The target is a bacterial nucleotidyl transferase domain-containing protein: MVDKPINDITTLILCGGRGRRLRPLTDIVPKPLIPLHGKPLIHHSLESYIVKGFRKFIICVGYKGQMIKDYIANQNFEAQIEFSDSGEDASMLERIYYAIDSIPQRTIISYGDTLINLDVDDMIRSHIQSGKKITITTAEVRSPFGLVKYDSNGNIYDFEEKPLQSYYVGHMIVERYVLDHMDKNLLSLPDGNGLVNLFKNCIQDHQLGTYAYNGPQITFNTQQELNQAEDDLVAFFTQQEDSI

The starting design is a 76-residue minibinder: MPVSLDSLTLMVFPERDEDGRPKVAIVGPRSAVKVPATPVDDNRATAEFEYDGHRYRLHIRRDGDRNTATLERLDD

Modelled complex:
Amino acid sequence: MVDKPINDITTLILCGGRGRRLRPLTDIVPKPLIPLHGKPLIHHSLESYIVKGFRKFIICVGYKGQMIKDYIANQNFEAQIEFSDSGEDASMLERIYYAIDSIPQRTIISYGDTLINLDVDDMIRSHIQSGKKITITTAEVRSPFGLVKYDSNGNIYDFEEKPLQSYYVGHMIVERYVLDHMDKNLLSLPDGNGLVNLFKNCIQDHQLGTYAYNGPQITFNTQQELNQAEDDLVAFFTQQEDSI
Amino acid sequence: MPVSLDSLTLMVFPERDEDGRPKVAIVGPRSAVKVPATPVDDNRATAEFEYDGHRYRLHIRRDGDRNTATLERLDD
Repeated sequence: MVDKPINDITTLILCGGRGRRLRPLTDIVPKPLIPLHGKPLIHHSLESYIVKGFRKFIICVGYKGQMIKDYIANQNFEAQIEFSDSGEDASMLERIYYAIDSIPQRTIISYGDTLINLDVDDMIRSHIQSGKKITITTAEVRSPFGLVKYDSNGNIYDFEEKPLQSYYVGHMIVERYVLDHMDKNLLSLPDGNGLVNLFKNCIQDHQLGTYAYNGPQITFNTQQELNQAEDDLVAFFTQQEDSI
Repeated sequence: MPVSLDSLTLMVFPERDEDGRPKVAIVGPRSAVKVPATPVDDNRATAEFEYDGHRYRLHIRRDGDRNTATLERLDD
């Protein structure tokens, strides 16, 4: 087994957002530094990758980025950690592209506000075997509600009880080729729209792959969800420690 | 950096304001505050703040490459 493809791969972690729905807390601290179980979310994220053998990271900061840099500098992570700071107003695709000179041929892109217990080795192997230029992580989630569909006259034509639906959960593998050869006008699109259009372009070229993930997901956008995330994280760490 | 007193645990993030003056962001389970930090010497600073109806003093110390802190309750 080639134990070390993981050690050569870089993980880019997107940590630049303002977290407005968590105000007033995020007026004082950026979302990646909000503690769960006494440690910032970004700390949990880094540890989860380091435990799995990852050693190279780029943390893309923006809003209150200096606080994130200072926090990480005060820790003893067993990893090479670089920062990319494209400012508070950069789009998601701009943050990725601004780091391009530090991105190797293949990189994992993660979101600093979401934790999953991803089998990264298997995902990388699946991505390589597929020949796709981007692979996104997807989860099947059963809706708790009945799905109702209407025709153009407003008549109901379908009712599906608690359907399974497939969702993008924020983690992906990207070949640098995509970033090198994409339409640079996508960089001018706000928020996540550039990345969404990049995905759409890859779909047209049959270059967007999927990797199914059915494990736990920890994320939050409101105070109520943050309270729930505290409980969910206990189970997540138990599973992660067992994976060593 | 976490700091605890009795059952209270807070996360402490040193920073500077727009004028370069030292501050500290103090984040607890349900709220956060940002207050000035007062240097004691080259390696130590204090900050006073109110959390959940009680007054506290934070003692921050640089110990080599690391910051550490302890918490003192003032309204006893």

The site on the target includes a largely hydrophobic patch, formed by Ile28, Val29, Leu33, Pro35, Pro40, Met67 and Tyr71, and a polar stretch from Ala73 to Asn76 where a helix gives way to a loop. Nothing here was tested at the bench: all structures and effects on binding are model predictions. Each round mutates the binder and is compared with the baseline, the best design so far.

What does Glu15→Asn + Val27→Ala + Lys34→Phe + Asp65→Gln do? Val27 packs against target Val29 and Pro35, and Lys34 against target Ile28, near the like-charged Lys64. Glu15 and Asp65 only graze target Met67 and Asn74.

The variant is predicted to bind far more weakly, with no reliable pose. Alanine may leave a gap in the hydrophobic patch, though any of the four mutations could contribute.

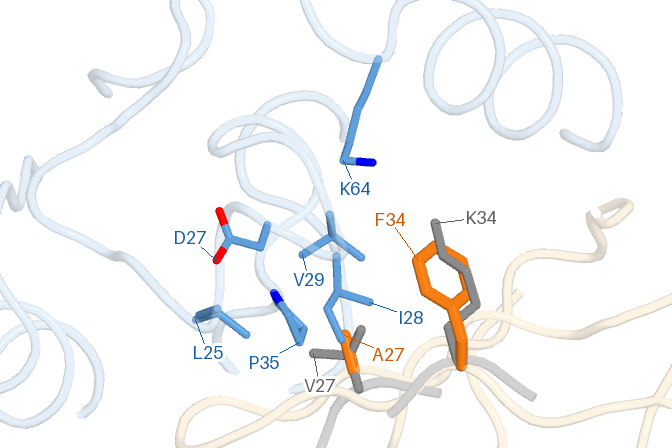
Val27→Ala and Lys34→Phe near target Ile28, Val29, Pro35 and Lys64, with old side chains gray, new ones orange and target residues blue. The close-ups each come from a single predicted structure, whose polar contacts are dashed; some don't hold up in repeat predictions, and the text doesn't count them.

How does Met11→Lys + Lys34→Tyr fare? Met11 lies against target Pro35, Gly38, Lys39 and Pro40, while Lys34 rests on target Ile28.

The pair is predicted to destabilize the complex severely, and the model cannot place the binder with confidence. A charge among prolines and beside target Lys39 is a plausible cause, but the tyrosine cannot be cleared.

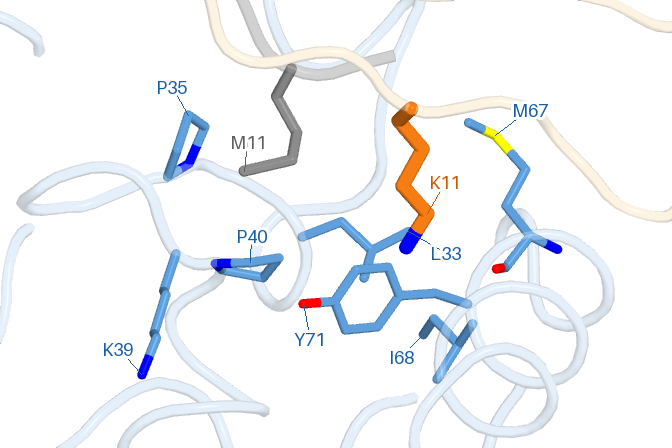
Met11→Lys, overlaid on the baseline pose, near target Pro35, Lys39 and Pro40.

What follows from Arg66→Thr + Asn67→Asp? Arg66 packs on target Asn74 and hydrogen-bonds to its backbone and to Asn76. The backbone of Asn67 also bonds to target Asn74.

Predicted binding diminishes sharply, and no dependable pose emerges. Threonine is probably too short to replace arginine's bonds, and aspartate may sit poorly near the carbonyl oxygens at the helix end.

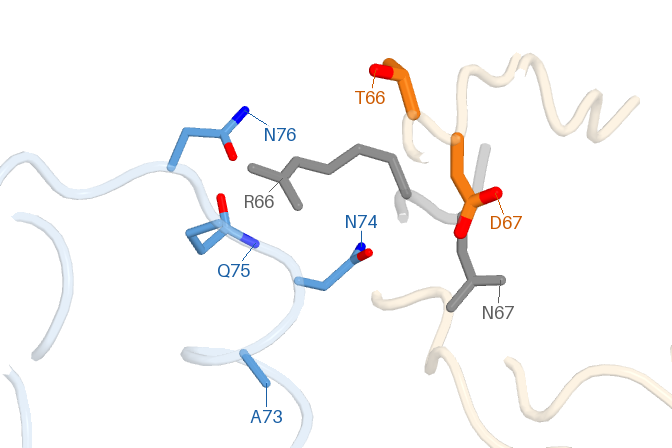
Arg66→Thr and Asn67→Asp beside target residues Ala73 to Asn76.

What about Phe13→Tyr + Arg66→Lys? Phe13 sits among target Val29, Leu33, Pro40, Met67 and Tyr71, and Arg66 bonds to target Asn74 and Asn76.

This design is predicted to bind more tightly and becomes the baseline. Tyr13 keeps the ring's contacts except Pro40 and adds a hydrogen bond to the backbone of target Leu33. Lys66 still packs on target Asn74 but now bonds to the backbone of Ala73, while Met11 loses touch with target Gly38. Both mutations preserve the side chain's character, and either new bond could explain the gain.

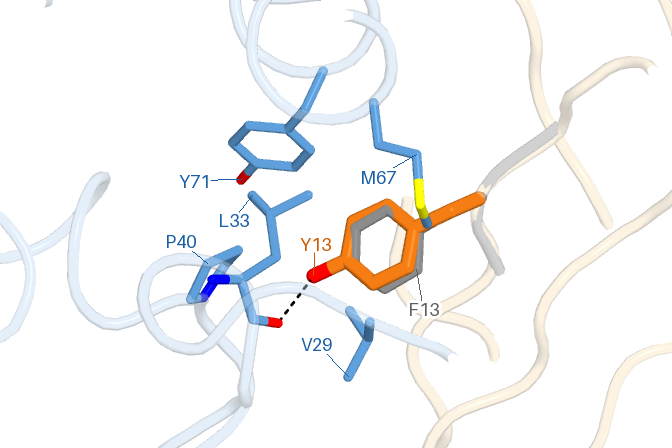
Phe13→Tyr among target Val29, Leu33, Pro40, Met67 and Tyr71.

How does the complex respond to Val27→Phe + Arg30→Thr + Lys66→Thr + Asn67→Thr? Val27 meets target Val29 and Pro35, Arg30 brushes target Gln223 and Asn227, and Lys66 and Asn67 bond to target Ala73 and Asn74.

A large destabilization is predicted, leaving the pose uncertain. Phenylalanine may crowd the space valine fills, and threonine cannot match lysine's reach.

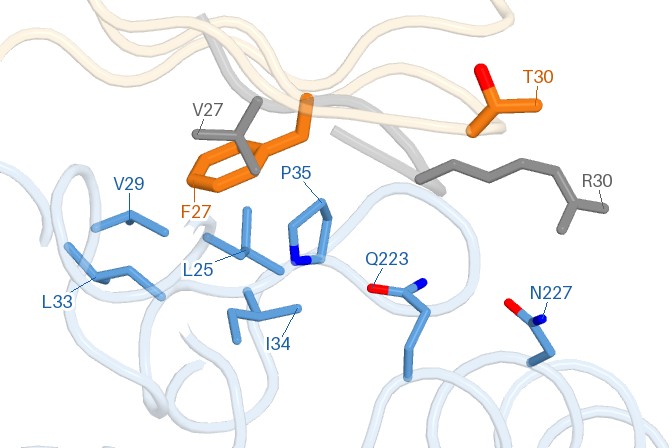
Val27→Phe and Arg30→Thr, overlaid on the baseline pose, with target Val29, Pro35, Gln223 and Asn227.

What is the effect of Met11→Arg + Tyr13→Lys + Ser31→Gly + Thr38→Glu? Met11 covers target Pro35 and Pro40, and Tyr13 occupies the hydrophobic patch. Ser31 skims target Leu25, and Thr38 has no lasting contact.

These mutations are predicted to diminish binding greatly, and no trustworthy pose remains. The likeliest reason is that two positive charges would have to shed water against a nonpolar surface.

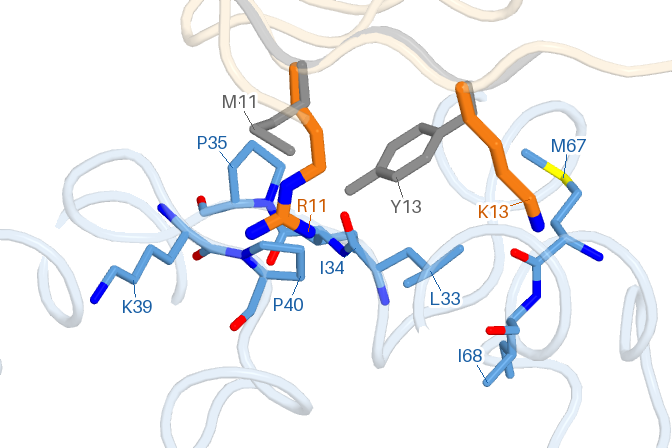
Tyr13→Lys and Met11→Arg, overlaid on the baseline pose, near target Leu33, Pro35, Pro40 and Met67.

Where does Arg30→Asn + Lys66→Leu lead? Arg30 lightly touches target Gln223 and Asn227, while Lys66 bonds to target Ala73 and packs on Asn74.

The binder is predicted to bind more weakly, in a shifted pose. Asn30 keeps the same faint contacts, but Leu66 has no steady partner. That points to the loss of lysine's hydrogen bond, which a leucine side chain cannot make.

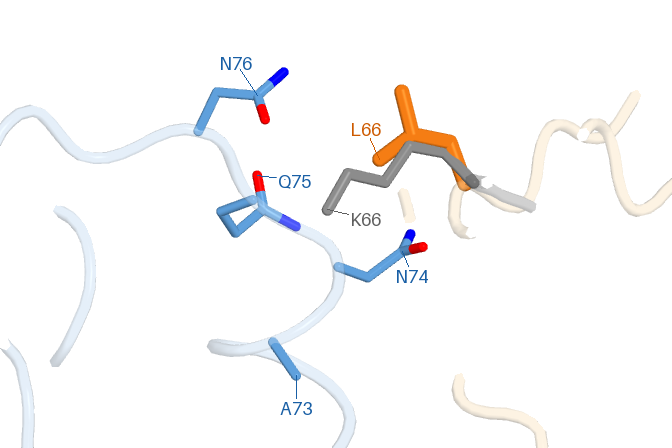
Lys66→Leu beside target residues Ala73 to Asn76.

What happens with Pro14→Lys + Ala32→Leu? Pro14 grazes target Asp70, and Ala32 packs against target Ile28.

The complex is predicted to be strongly destabilized, without a convincing pose. Leucine may be too large for alanine's place, although replacing the proline could also alter its strand.

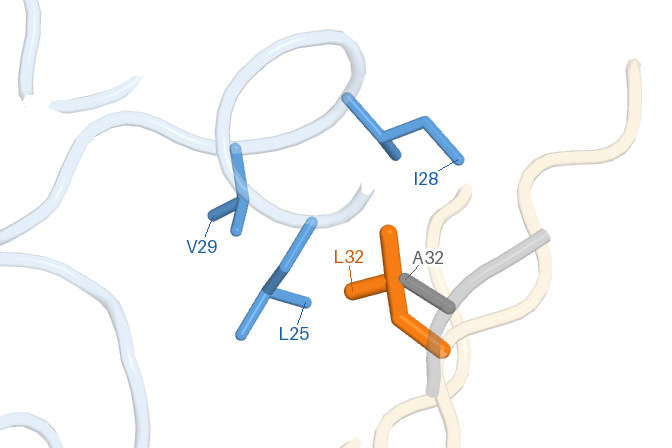
Ala32→Leu, overlaid on the baseline pose, near target Leu25, Ile28 and Val29.

And Tyr13→Phe + Ala32→Ser? Tyr13 packs into the patch and bonds to the backbone of target Leu33, while Ala32 touches target Ile28.

Much weaker binding is predicted, and the model settles on no pose. Phenylalanine lacks the bonding hydroxyl, yet the starting design docked with it, so a polar serine against target Ile28 may share the blame.

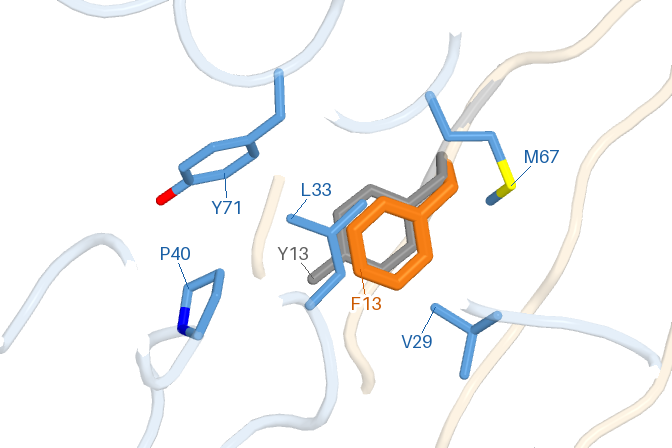
Tyr13→Phe, overlaid on the baseline pose, among target Val29, Leu33, Met67 and Tyr71.

What comes of Met11→Asn + Tyr13→Trp + Arg30→Leu + Lys66→Val? Met11 and Tyr13 cover the hydrophobic patch, Arg30 skims target Gln223 and Asn227, and Lys66 bonds to target Ala73.

Predicted binding diminishes steeply, and the binder moves to another surface. Asn11 bonds to target Asn7 and the Gly53 backbone, Trp13 lies on target Arg55 and Glu78, and Val66 meets target Pro5. Leu30 has no steady contact, and Asn67 loses its bond to target Asn74. These new contacts probably reflect a binder that no longer fits its original site.

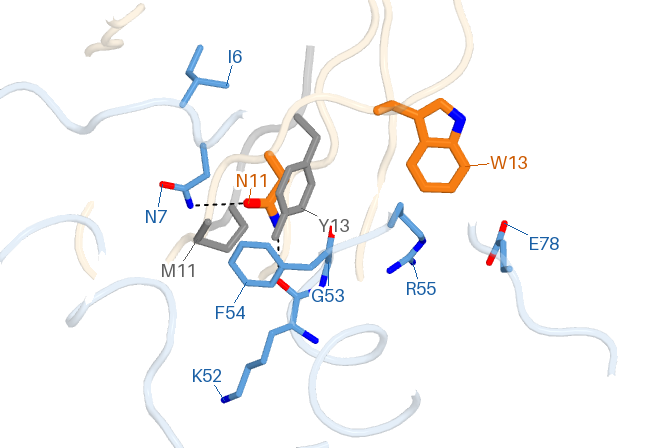
Tyr13→Trp and Met11→Asn near target Asn7, Gly53, Arg55 and Glu78, with the baseline binder overlaid on the variant's pose.

How does Lys66→Tyr + Asn67→Val compare? Lys66 bonds to the backbone of target Ala73, and Asn67 uses its own backbone to bond to target Asn74.

It is predicted to bind far more weakly, with no secure placement. Valine still has a backbone to offer, so the stronger suspect is a rigid ring replacing lysine's flexible, charged tip.

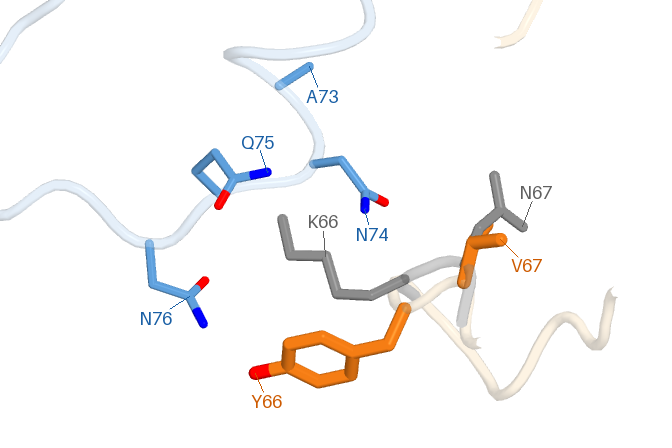
Lys66→Tyr and Asn67→Val, overlaid on the baseline pose, beside target residues Ala73 to Asn76.

What does Pro2→Gln + Val33→Leu bring? Binder Pro2 only brushes target Gly38, as binder Val33 does target Ile28.

The pair is predicted to stabilize the complex, and both mutations join the baseline. Gln2 hydrogen-bonds to the backbone of target Gly38, while binder Leu33 remains a marginal contact. The added bond is the likelier source of the gain, though neither mutation is tested alone.

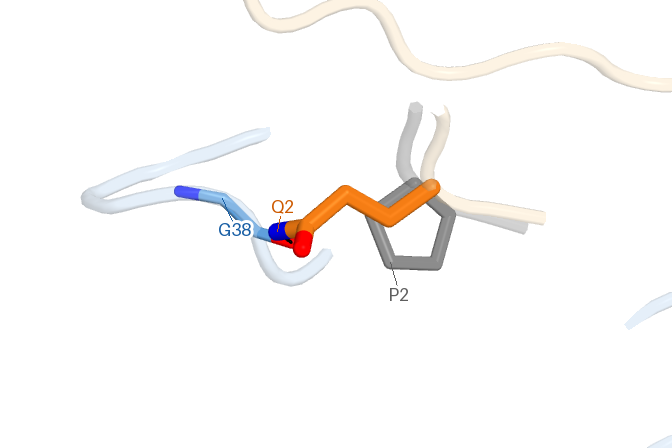
Pro2→Gln beside target Gly38.

How does Pro14→Leu + Glu15→Asp + Lys34→Arg + Asn67→His turn out? Pro14 grazes target Asp70, and Glu15 target Lys64 and Met67. Lys34 sits near target Lys64, and the Asn67 backbone bonds to target Asn74.

Together they are predicted to boost binding, and all four are carried forward. Asp15 now packs on target Met67, and Leu14 lightly touches target Met67 and Asp70. Arg34 remains near the like charge, and His67 keeps the backbone bond. A closer fit around target Met67 may help, but the credit cannot be divided.

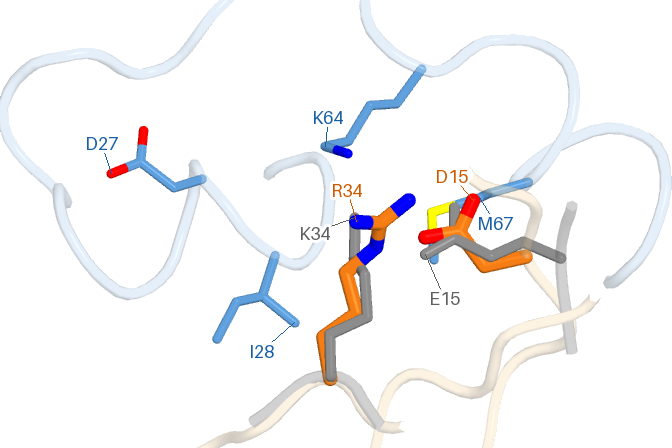
Lys34→Arg and Glu15→Asp near target Ile28, Lys64 and Met67.

What results from Met1→Trp + Asp15→Met + Val27→Tyr + Lys66→Asp? Met1 skims target Tyr71 and Asn74, Asp15 rests on target Met67, and Val27 on target Val29 and Pro35. Lys66 now bonds to the backbones of both target Ala73 and Gln75.

The prediction is a heavily destabilized complex whose pose is unresolved. Aspartate cannot donate hydrogen bonds to backbone carbonyls as lysine does, and tyrosine may overfill position 27.

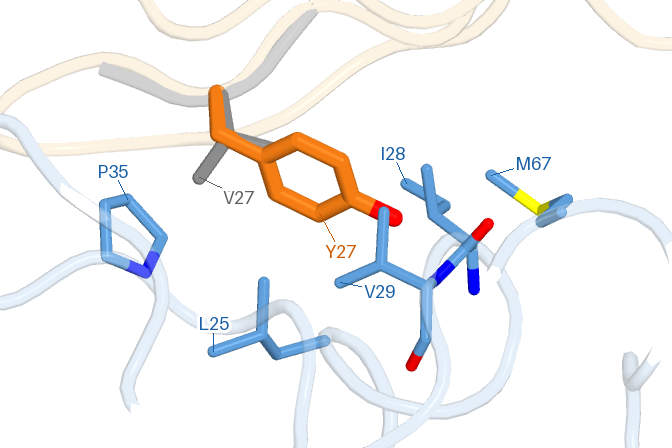
Val27→Tyr, overlaid on the baseline pose, near target Ile28, Val29 and Pro35.

What about Asp15→Asn + Ala32→Gly + Asp65→Ser + Lys66→Ile? Asp15 and Ala32 pack on target Met67 and Ile28, Asp65 grazes target Asn74, and Lys66 bonds to target Ala73 and Gln75.

This set is predicted to diminish binding drastically, and no clear pose is found. Isoleucine gives up lysine's bonds, while glycine removes a packing methyl group and may loosen its strand.

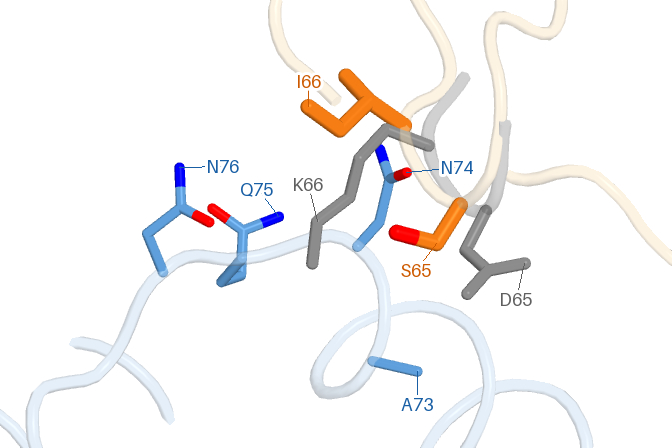
Lys66→Ile and Asp65→Ser, overlaid on the baseline pose, beside target residues Ala73 to Asn76.

What does Asp15→Ser + Arg34→Leu change? Asp15 packs on target Met67, and Arg34 lies close to the positive target Lys64.

The variant is predicted to bind more weakly. Ser15 still packs on target Met67, and Leu34 just reaches target Ile28. The like-charge pairing is gone, so the contacts do not explain the decline.

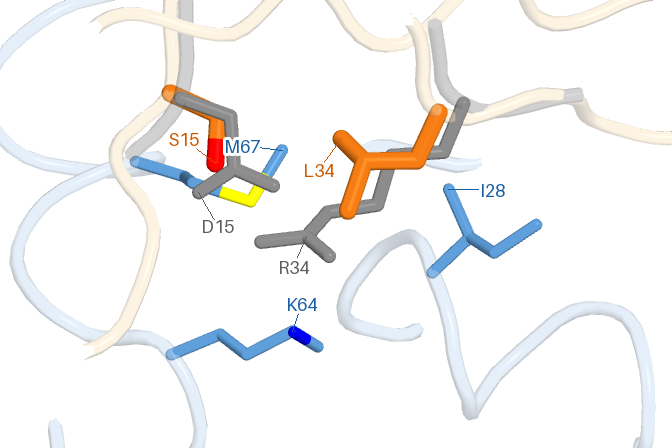
Asp15→Ser and Arg34→Leu near target Ile28, Lys64 and Met67.

What is the outcome of Tyr13→Ala + His67→Val? In this baseline Tyr13 contacts target Val29, Leu33, Pro40, Met67 and Tyr71 and bonds to the Leu33 backbone. The backbone of His67 bonds to target Asn74.

The mutations are predicted to destabilize the complex greatly. Ala13 keeps only a faint contact with target Met67, and although Met11 gains target Leu33, Gln2 loses its bond to target Gly38. Val67 retains the backbone bond, which suggests that the missing ring is the main cost.

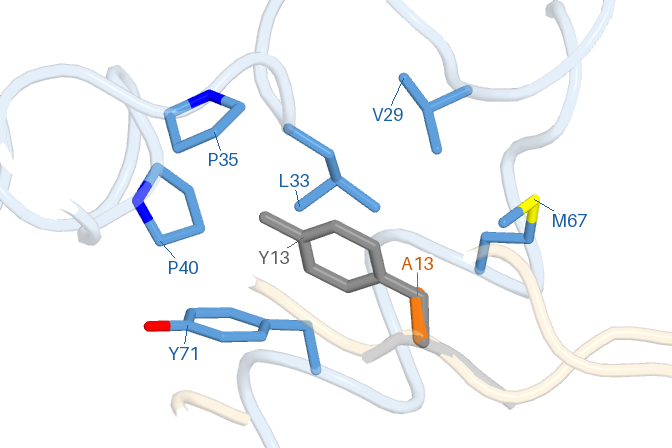
Tyr13→Ala among target Val29, Leu33, Pro40, Met67 and Tyr71.

How does Met1→Leu + Leu33→Thr fare? Binder Met1 brushes target Tyr71 and Asn74, and binder Leu33 brushes target Ile28.

Weaker binding is predicted, so the baseline stays. Both new residues keep the same light contacts, which offer no explanation.

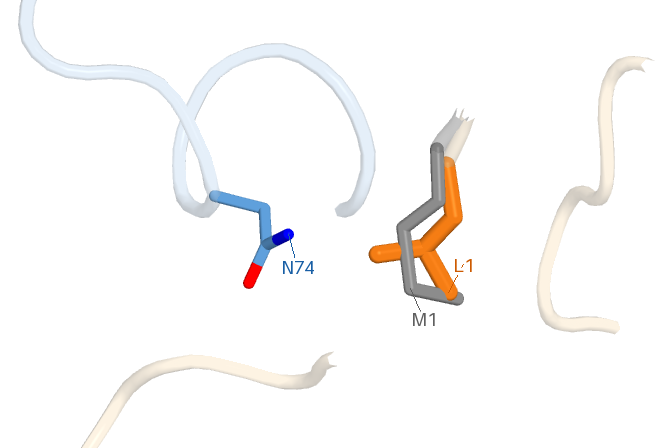
Met1→Leu near target Asn74.

The best design overall carries Pro2→Gln + Phe13→Tyr + Pro14→Leu + Glu15→Asp + Val33→Leu + Lys34→Arg + Arg66→Lys + Asn67→His. It is predicted to bind far more tightly than the starting design, with a confidently modelled interface.

Its sequence is: MQVSLDSLTLMVYLDRDEDGRPKVAIVGPRSALRVPATPVDDNRATAEFEYDGHRYRLHIRRDGDKHTATLERLDD

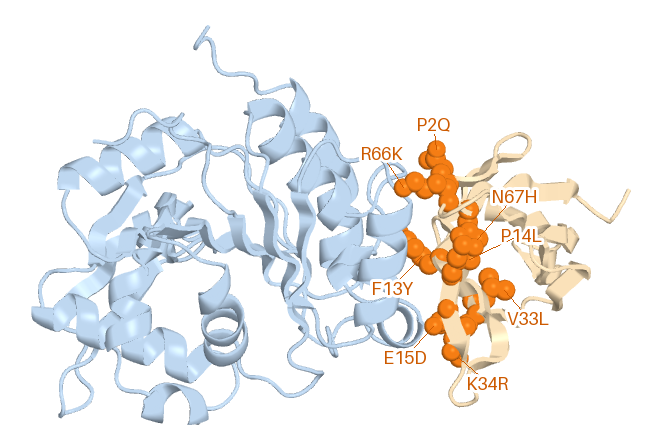
The final complex, with the target pale blue, the binder pale orange and side chains that differ from the start as orange spheres.

For this target, the predictions favor a snug nonpolar center bordered by hydrogen bonds to the target's backbone. Binder position 13 suits tyrosine, whose ring fills the hydrophobic patch while its hydroxyl can reach the backbone of target Leu33. Around it, the favored residues are methionine at 11 against target Pro35 and Pro40, valine at 27 against target Val29 and Pro35, and alanine at 32 against target Ile28.

At the polar edge, the predictions favor a long, positive hydrogen-bond donor at binder position 66, with lysine reaching target Ala73 and Gln75. Position 67 bonds to target Asn74 through its backbone and appears less particular about its side chain. Glutamine at 2 adds a bond to target Gly38, and aspartate at 15 packs on target Met67.

The predictions disfavor designs with a charge at 11 or 13, a much smaller or larger residue at 13 or 27, a replacement for Ala32, or a short, hydrophobic or acidic side chain at 66. Every round changes several residues at once, so these preferences are inferences from combinations.